The surface our binder covers is a largely hydrophobic patch of strands and loops, running out into the C-terminal tail of a MoaD/ThiS family protein from a Candidatus Bathyarchaeota archaeon. The binder is an antibody Fv, numbered sequentially along each chain.

Here is the target: MIMRVLFKFYGNLMNYFGEKASIEVEEGVTVQEALMKLKLVDGTPAYASIFVNTHLQMFIVFVSGKHADLNTRLKGENVEVTVLPPIMGG

And here is the starting design: VH: QVHLVQSGAEVKEPGSSVTVSCKASGGSFSFYALSWVRQAPGQGLEWMGGIWFLKGLATSAQRFQGRVTFTADESTTTVYMDLSSLRSDDTAVYYCARMDFGGDDDDDYDFEFGFDSWGQGTLVTVSS VL: EIVMTQSPATLSLSSGERATLSCRASRSVNKYLAWYQQKPGQAPRLLIYDASKLGTGFSARFAGSGSGTEFTLTISSLQSEDSAIYYCQQIDFDSPLTFGQGTKVEIK

The predicted pose of the binder on its target:
Amino acid sequence: MIMRVLFKFYGNLMNYFGEKASIEVEEGVTVQEALMKLKLVDGTPAYASIFVNTHLQMFIVFVSGKHADLNTRLKGENVEVTVLPPIMGG
Amino acid sequence: QVHLVQSGAEVKEPGSSVTVSCKASGGSFSFYALSWVRQAPGQGLEWMGGIWFLKGLATSAQRFQGRVTFTADESTTTVYMDLSSLRSDDTAVYYCARMDFGGDDDDDYDFEFGFDSWGQGTLVTVSS
Amino acid sequence: EIVMTQSPATLSLSSGERATLSCRASRSVNKYLAWYQQKPGQAPRLLIYDASKLGTGFSARFAGSGSGTEFTLTISSLQSEDSAIYYCQQIDFDSPLTFGQGTKVEIK
């Protein structure tokens, strides 16, 4: 089953992905798997940046307004995923 | 409505340490960022650092690094600030403040960025 | 560190006048700026969030504006209960949080 995922990004993540990005994925993929399907704003595949960016696991993830993580599996027809860097630096 | 209740005032000797607690009560929530902010008498607000509650990720402002530690106890919904090597210019009112991101099962959620809940403040006096 | 600079330090006005408070960031913070009102002996209260959105329990006499590095708080008709110190704060996602030094608003 194909679902739509709207990503919202904040902070320096917007430099990589823009403020928002929408993709279609199979239902049941994880947040991380969905992120790997994005392209960066410069057109390169996002998976290269994710693999070399060891700070991604420090980011705060929300799925439809509820706290989640990169291993959360996505369900439904349309879902919103918010990715925040740690806002207090660090 | 979440209420933040802080521990009581303290009088400390130079070189000692203090722990200030900040307990959340009332309402329901799932996730928040909590900051510690201090205010010396007659002075402005100074951010000390904070913690993402359920993530356990903490950071401190550079001037307090090595002296301040933030921890959280999920079972009591309490966050702690430990400040060590106290000196007279640490005399201040210490506030906890939080920004709540947690929502119920909403599918379309825009986050509001501001600390909307503040504790009553804790006066810490470091004698000279 | 993002330095927040407020002006003026003190604003003394008559009741009913329009107050204008400025806040400048040393680099862009987009719209992620809050204003707080603090009265003596009290904790700060969230007055404005996201640069322009009004906090709970505040009159529409308060308005925030700006983005990037330049922000303004206006009080359209100053009331006696508005006598307080006002702080801006940036909530940049990649930086430690910082406050401006405050603007004291007083009624003549």

The target's strands present Tyr10, Ile60, Phe62 and Leu84, with the charged Lys8 and Glu80 alongside, and its tail offers Pro85 through Met88. Every structure, and every verdict on whether binding rises, falls or holds, is computed rather than measured.

## Round 1: heavy-chain F31G

We begin with F31G in CDR-H1, where heavy-chain Phe31 rests against target Ile60, Phe62 and His67. The predicted effect is neutral, so we keep the starting design. Glycine only grazes Phe62 and His67, which suggests that the ring contributes less than its contacts imply.

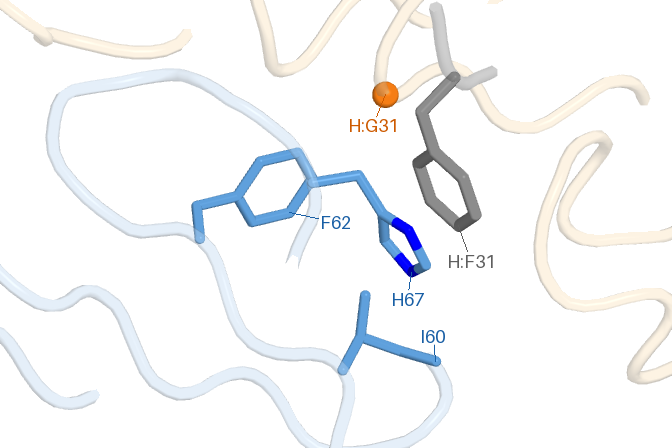
Heavy-chain F31G near target Ile60, Phe62 and His67, with the old side chain gray, the new one orange and target residues blue. Only one of the repeated predictions is pictured each time, with dashes for its possible hydrogen bonds; the text follows the consensus of the predictions, so the two can differ.

## Round 2: heavy-chain G50Y and Y109L

Heavy-chain Gly50, in CDR-H2, skims target Met88. Heavy-chain Tyr109, in CDR-H3, lies against target Gly65 and hydrogen-bonds through its backbone to Glu80. Replacing both scores far below the working design. The variant cannot be placed reliably, so crowding by the new tyrosine and loss of the old one remain only possibilities.

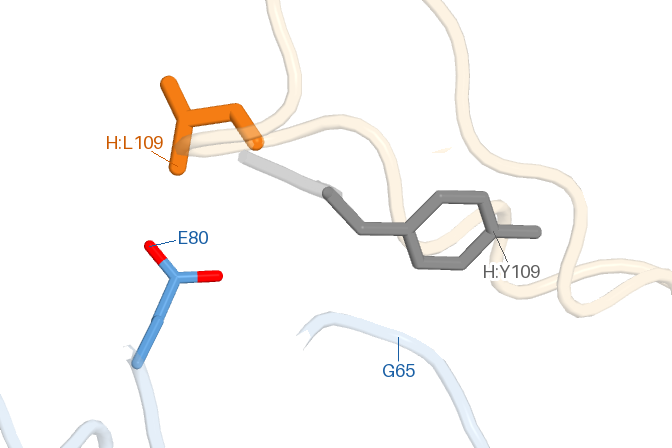
Heavy-chain Y109L, overlaid on the earlier pose, with target Gly65 and Glu80.

## Round 3: light-chain Y32I and F93I

Here two aromatics become isoleucine. Light-chain Tyr32, in CDR-L1, meets target Tyr10, while light-chain Phe93, in CDR-L3, spans Tyr10, Gly11, Leu84, Pro85 and Ile87. The pair is expected to reduce affinity. Again the binding geometry is uncertain, though branched side chains may cover this patch less well than flat rings.

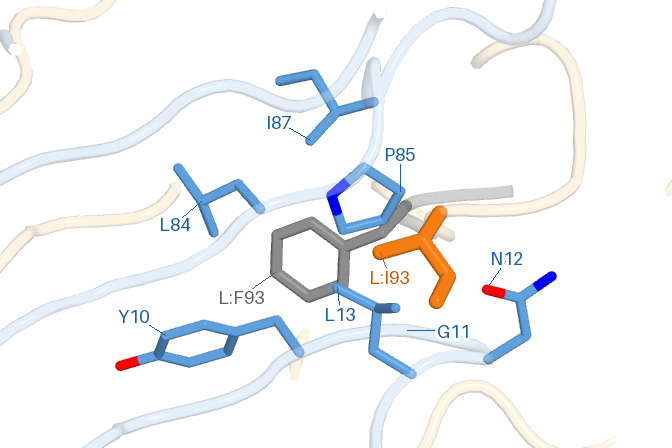
Light-chain F93I, overlaid on the earlier pose, with target residues including Tyr10, Leu84, Pro85 and Ile87.

## Round 4: heavy-chain D108N

Heavy-chain Asp108, in CDR-H3, sits near another negative charge, target Glu80. With asparagine there, predicted binding is unchanged, and we leave the replacement behind. The amide finds no lasting partner, although the heavy-chain Tyr109 backbone gains a hydrogen bond to target Lys8. Any repulsion was probably mild.

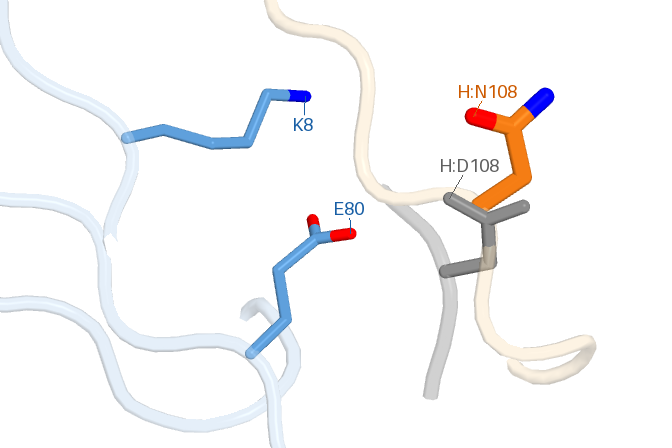
Heavy-chain D108N with target Lys8 and Glu80.

## Round 5: heavy-chain G103K

In the same loop, heavy-chain Gly103 brushes target Gly65. Lysine scores level with the working design and is not kept. It makes no consistent contact with the target, so its charge presumably stays in solvent.

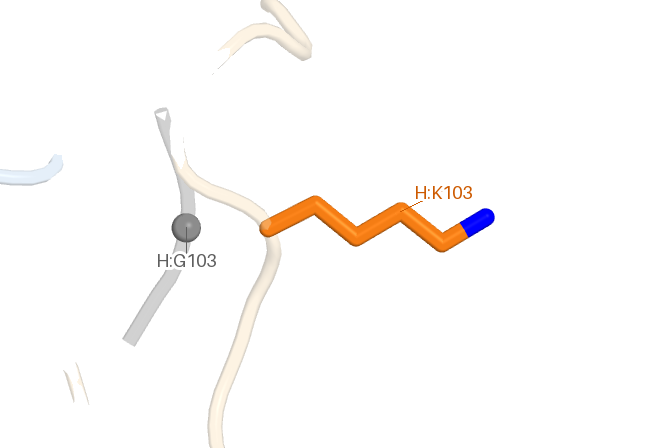
Heavy-chain G103K, with the old binder overlaid on the new pose and no target residue near enough to draw.

## Round 6: light-chain N30R

Light-chain Asn30, in CDR-L1, has no regular partner on the target. The predicted effect of arginine is positive, and N30R enters the working design. The longer side chain reaches Met14 on a target helix, probably extending the interface, even as light-chain Leu97 lets go of target Met88.

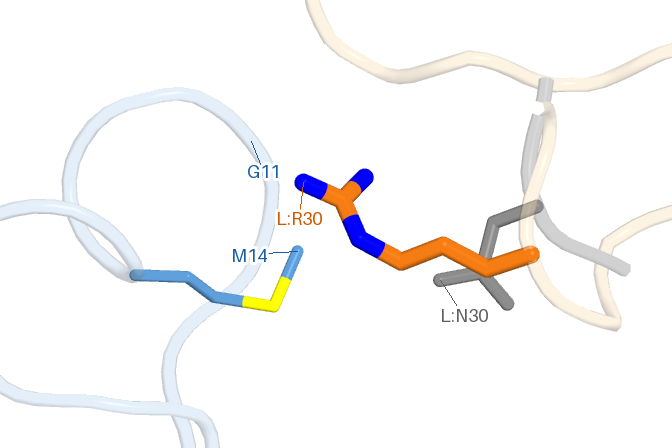
Light-chain N30R with target Gly11 and Met14.

## Round 7: heavy-chain A33F

Heavy-chain Ala33, in CDR-H1, just reaches target Met88. Phenylalanine here is expected to enhance affinity, and we carry it forward alongside N30R. The ring settles against target Ile87, as does heavy-chain Trp47, and heavy-chain Thr59 gains a hydrogen bond to the target's Gly89 backbone. A likely reason is better burial of the hydrophobic tail.

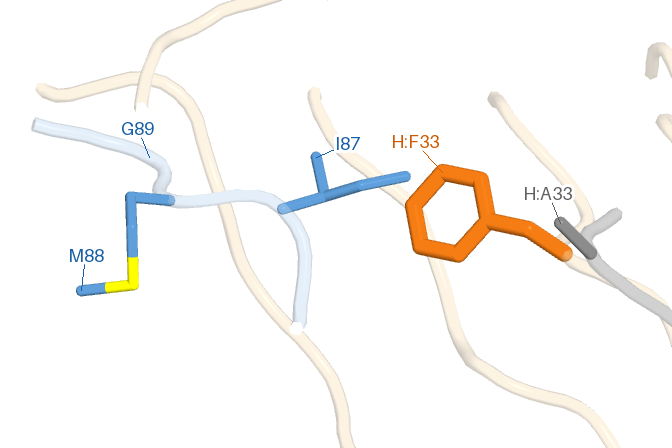
Heavy-chain A33F with target Ile87, Met88 and Gly89.

## Round 8: heavy-chain F31Q and T59N

Heavy-chain Phe31 still covers target Ile60, Phe62 and His67, while heavy-chain Thr59, in CDR-H2, touches Ile87 and bonds to the Gly89 backbone. With amides at both positions, the variant scores below the working design. The glutamine loses Ile60, and the asparagine shifts to the Ile87 backbone and Met88. Glycine's earlier tolerance at position 31 hints at T59N, but neither replacement is tested alone.

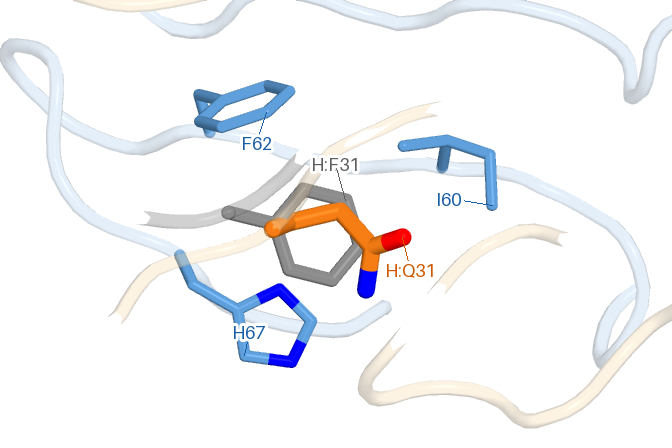
Heavy-chain F31Q with target Ile60, Phe62 and His67.

## Round 9: heavy-chain F101W and light-chain D94N

Heavy-chain Phe101, in CDR-H3, contacts target Phe62 and Leu84. Light-chain Asp94, in CDR-L3, meets Gly11, Asn12 and Pro85, and hydrogen-bonds to the Asn12 backbone. The predicted effect of replacing both is strongly negative. Most of these contacts survive, but heavy-chain Trp52 and light-chain Phe93 lose hydrogen bonds to the target's tail. Perhaps the tail is unsettled, though we cannot say by which replacement.

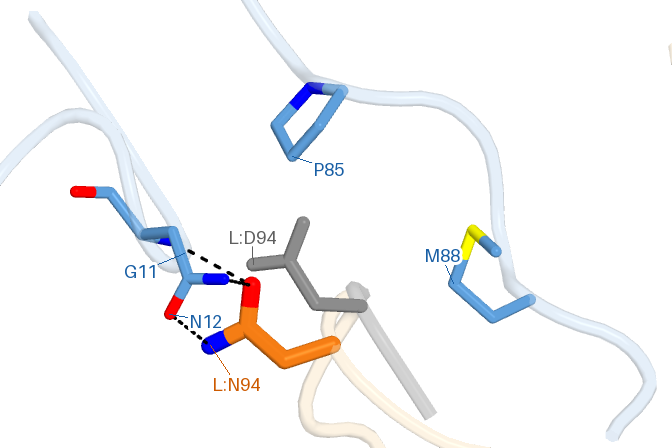
Light-chain D94N with target Gly11, Asn12, Pro85 and Met88.

## Round 10: light-chain S95V

Light-chain Ser95, in CDR-L3, lies at the fringe of target Ile87 and Met88. Valine is expected to reduce affinity. It presses against Met88 and Gly89, but light-chain Phe93 loses its backbone hydrogen bonds with target Ile87 and Met88. The added bulk seems to cost more in backbone pairing than it earns in hydrophobic contact.

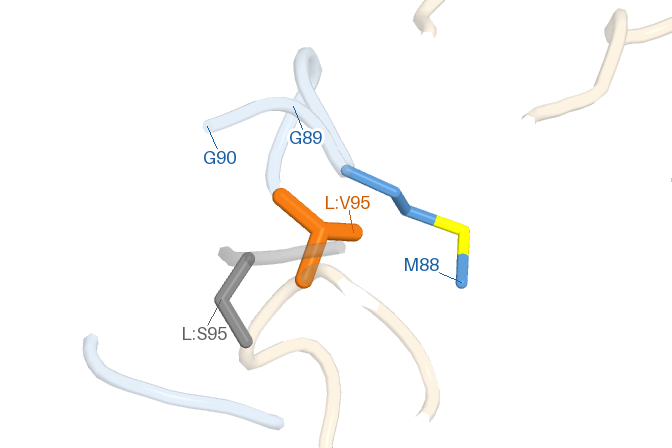
Light-chain S95V with target Met88, Gly89 and Gly90.

## Round 11: heavy-chain F113Y and light-chain F93L

Heavy-chain Phe113, in CDR-H3, leans on target Tyr10. Light-chain Phe93 covers Leu84, Pro85 and Ile87, and pairs its backbone with Ile87 and Met88. This variant scores far below the working design. Both new side chains keep the same neighbours, although the backbone bond to Met88 disappears. A poorly accommodated hydroxyl or a missing ring could matter, but the contacts hardly explain so large a drop.

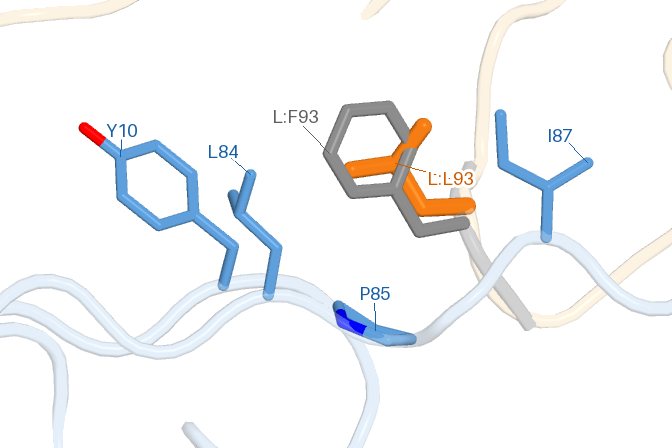
Light-chain F93L with target Tyr10, Leu84, Pro85 and Ile87.

## Round 12: heavy-chain F31L and F111T

We return to heavy-chain Phe31, over target Ile60, Phe62 and His67, and also replace heavy-chain Phe111, which reaches from CDR-H3 to Phe62 and Thr82. Together, leucine and threonine are expected to reduce affinity sharply. The leucine disengages, and the threonine turns to target Tyr10, forming a hydrogen bond. Stripping both rings from around target Phe62 may be the cost.

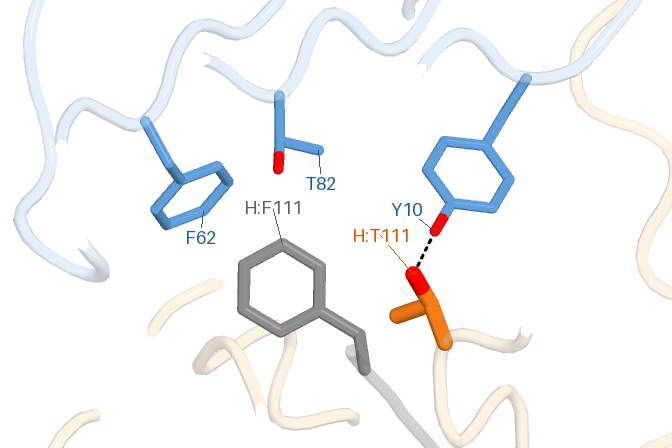
Heavy-chain F111T with target Tyr10, Phe62 and Thr82.

## Round 13: heavy-chain F111Y

Now heavy-chain Phe111, against target Phe62 and Thr82, simply gains a hydroxyl. The predicted effect is negligible, and phenylalanine stays. Tyrosine holds Thr82 while slipping off Phe62, so either ring appears adequate here.

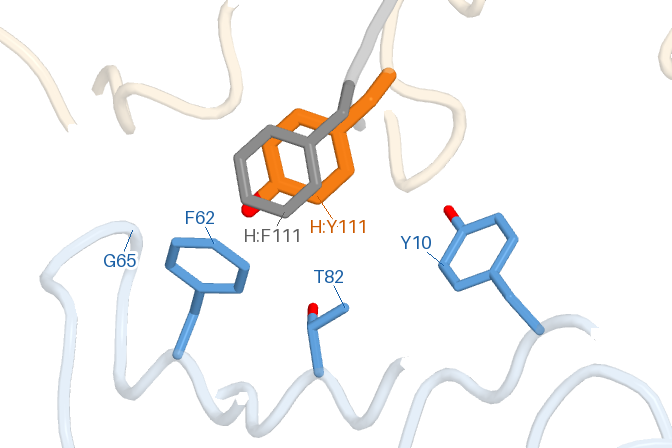
Heavy-chain F111Y with target Tyr10, Phe62, Gly65 and Thr82.

## Round 14: heavy-chain F31Y and F111Y

Next, tyrosine replaces both heavy-chain Phe31 and Phe111, which share target Phe62 and also touch Ile60, His67 and Thr82 between them. The variant scores below the working design. Since F111Y alone is neutral, suspicion falls on F31Y or the combination. Both rings keep their contacts, leaving the cause unclear, though burying a hydroxyl may cost more than removing a side chain.

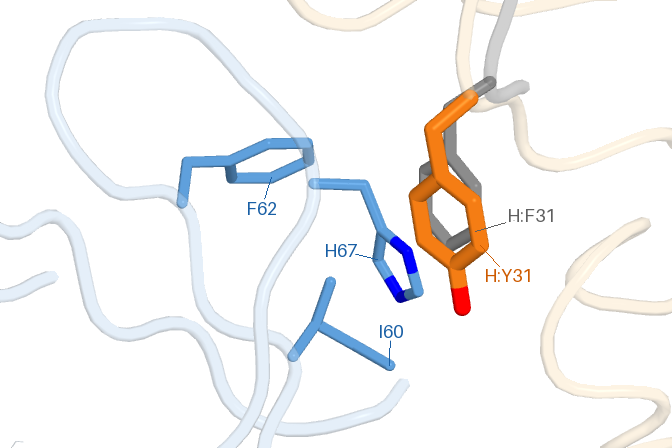
Heavy-chain F31Y with target Ile60, Phe62 and His67.

## Round 15: heavy-chain S28T

Heavy-chain Ser28, in CDR-H1, stands clear of the target. Threonine is expected to preserve affinity and is not adopted. It too stays out of the interface, so its extra methyl presumably has nothing to meet.

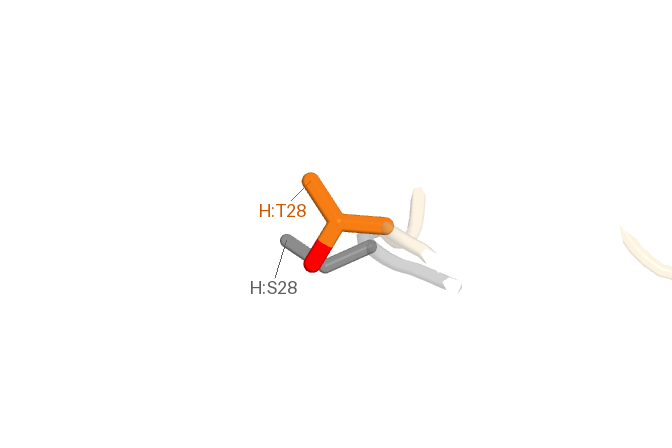
Heavy-chain S28T, with no target residue near enough to draw.

## Round 16: heavy-chain L57I

Heavy-chain Leu57, in CDR-H2, makes glancing contact with target Met58 and Pro86. Isoleucine scores about the same, so leucine remains. The new side chain sits more firmly against Met58, but this spot apparently accepts either hydrophobic shape.

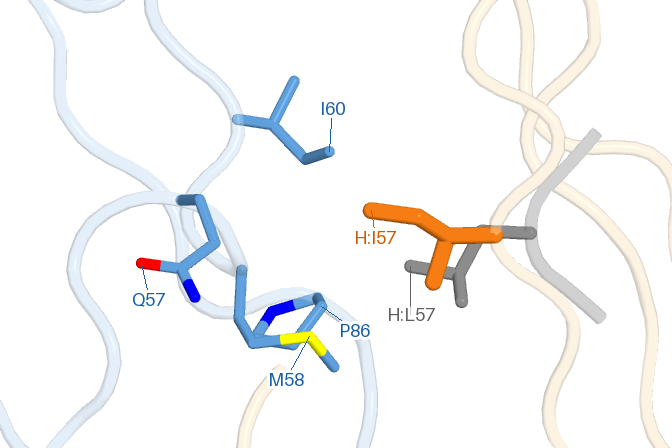
Heavy-chain L57I with target Gln57, Met58, Ile60 and Pro86.

## Round 17: heavy-chain F29S and T59R

Heavy-chain Phe29, in CDR-H1, does not engage the target, whereas heavy-chain Thr59 touches target Ile87 and bonds to the Gly89 backbone. With serine and arginine respectively, the predicted effect is positive, and both are kept. The serine stays away from the target. The arginine lies along Ile87 and hydrogen-bonds to the backbones of Ile87 and Met88, plausibly securing the tail, but its share cannot be separated from that of F29S.

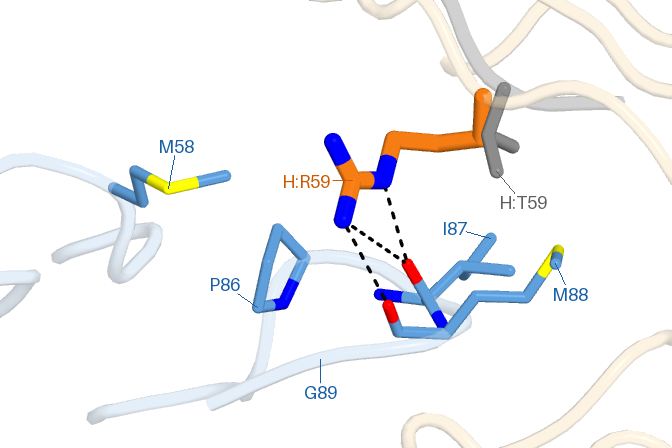
Heavy-chain T59R with target residues including Ile87, Met88 and Gly89.

## What this target wants

The best design combines light-chain N30R with heavy-chain F29S, A33F and T59R. It scores far above the start, and its modelled interface is moderately confident.

Here is its sequence: VH: QVHLVQSGAEVKEPGSSVTVSCKASGGSSSFYFLSWVRQAPGQGLEWMGGIWFLKGLARSAQRFQGRVTFTADESTTTVYMDLSSLRSDDTAVYYCARMDFGGDDDDDYDFEFGFDSWGQGTLVTVSS VL: EIVMTQSPATLSLSSGERATLSCRASRSVRKYLAWYQQKPGQAPRLLIYDASKLGTGFSARFAGSGSGTEFTLTISSLQSEDSAIYYCQQIDFDSPLTFGQGTKVEIK

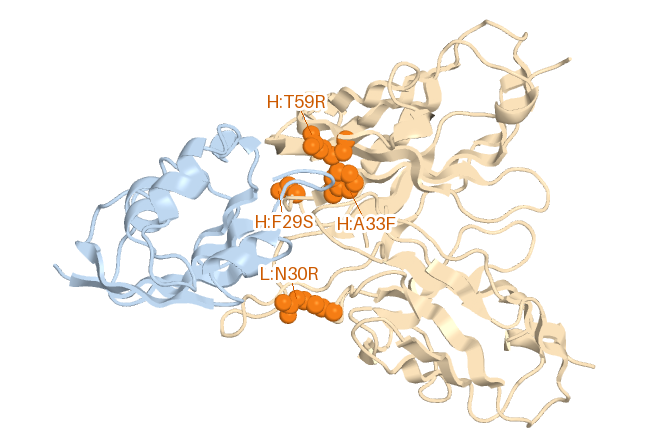
The final complex, with the target pale blue, the binder pale orange and side chains that differ from the start as orange spheres.

The predictions favor enclosing the target's tail, with hydrophobic cover for its side chains and hydrogen bonds for its backbone. Heavy-chain Phe33, Trp47 and Trp52 and light-chain Phe93 surround target Ile87, while heavy-chain Arg59 and the backbone of light-chain Phe93 supply polar partners.

Over the strands, they favor keeping aromatics: heavy-chain Phe101 and Phe111 at target Phe62, and heavy-chain Phe113 and light-chain Tyr32 at target Tyr10, although that evidence comes mostly from paired replacements. At the edges, the long light-chain Arg30 reaches target Met14, and heavy-chain Asp110 retains an untested salt bridge to target Lys8.

The individual replacements at heavy-chain positions 28, 57, 103 and 108 offer no predicted gain, and position 31 tolerates glycine despite its ring's contacts. The predictions argue against valine at light-chain position 95, against trading pairs of interface rings for smaller side chains, and against buying new contacts at the expense of hydrogen bonds to the tail's backbone.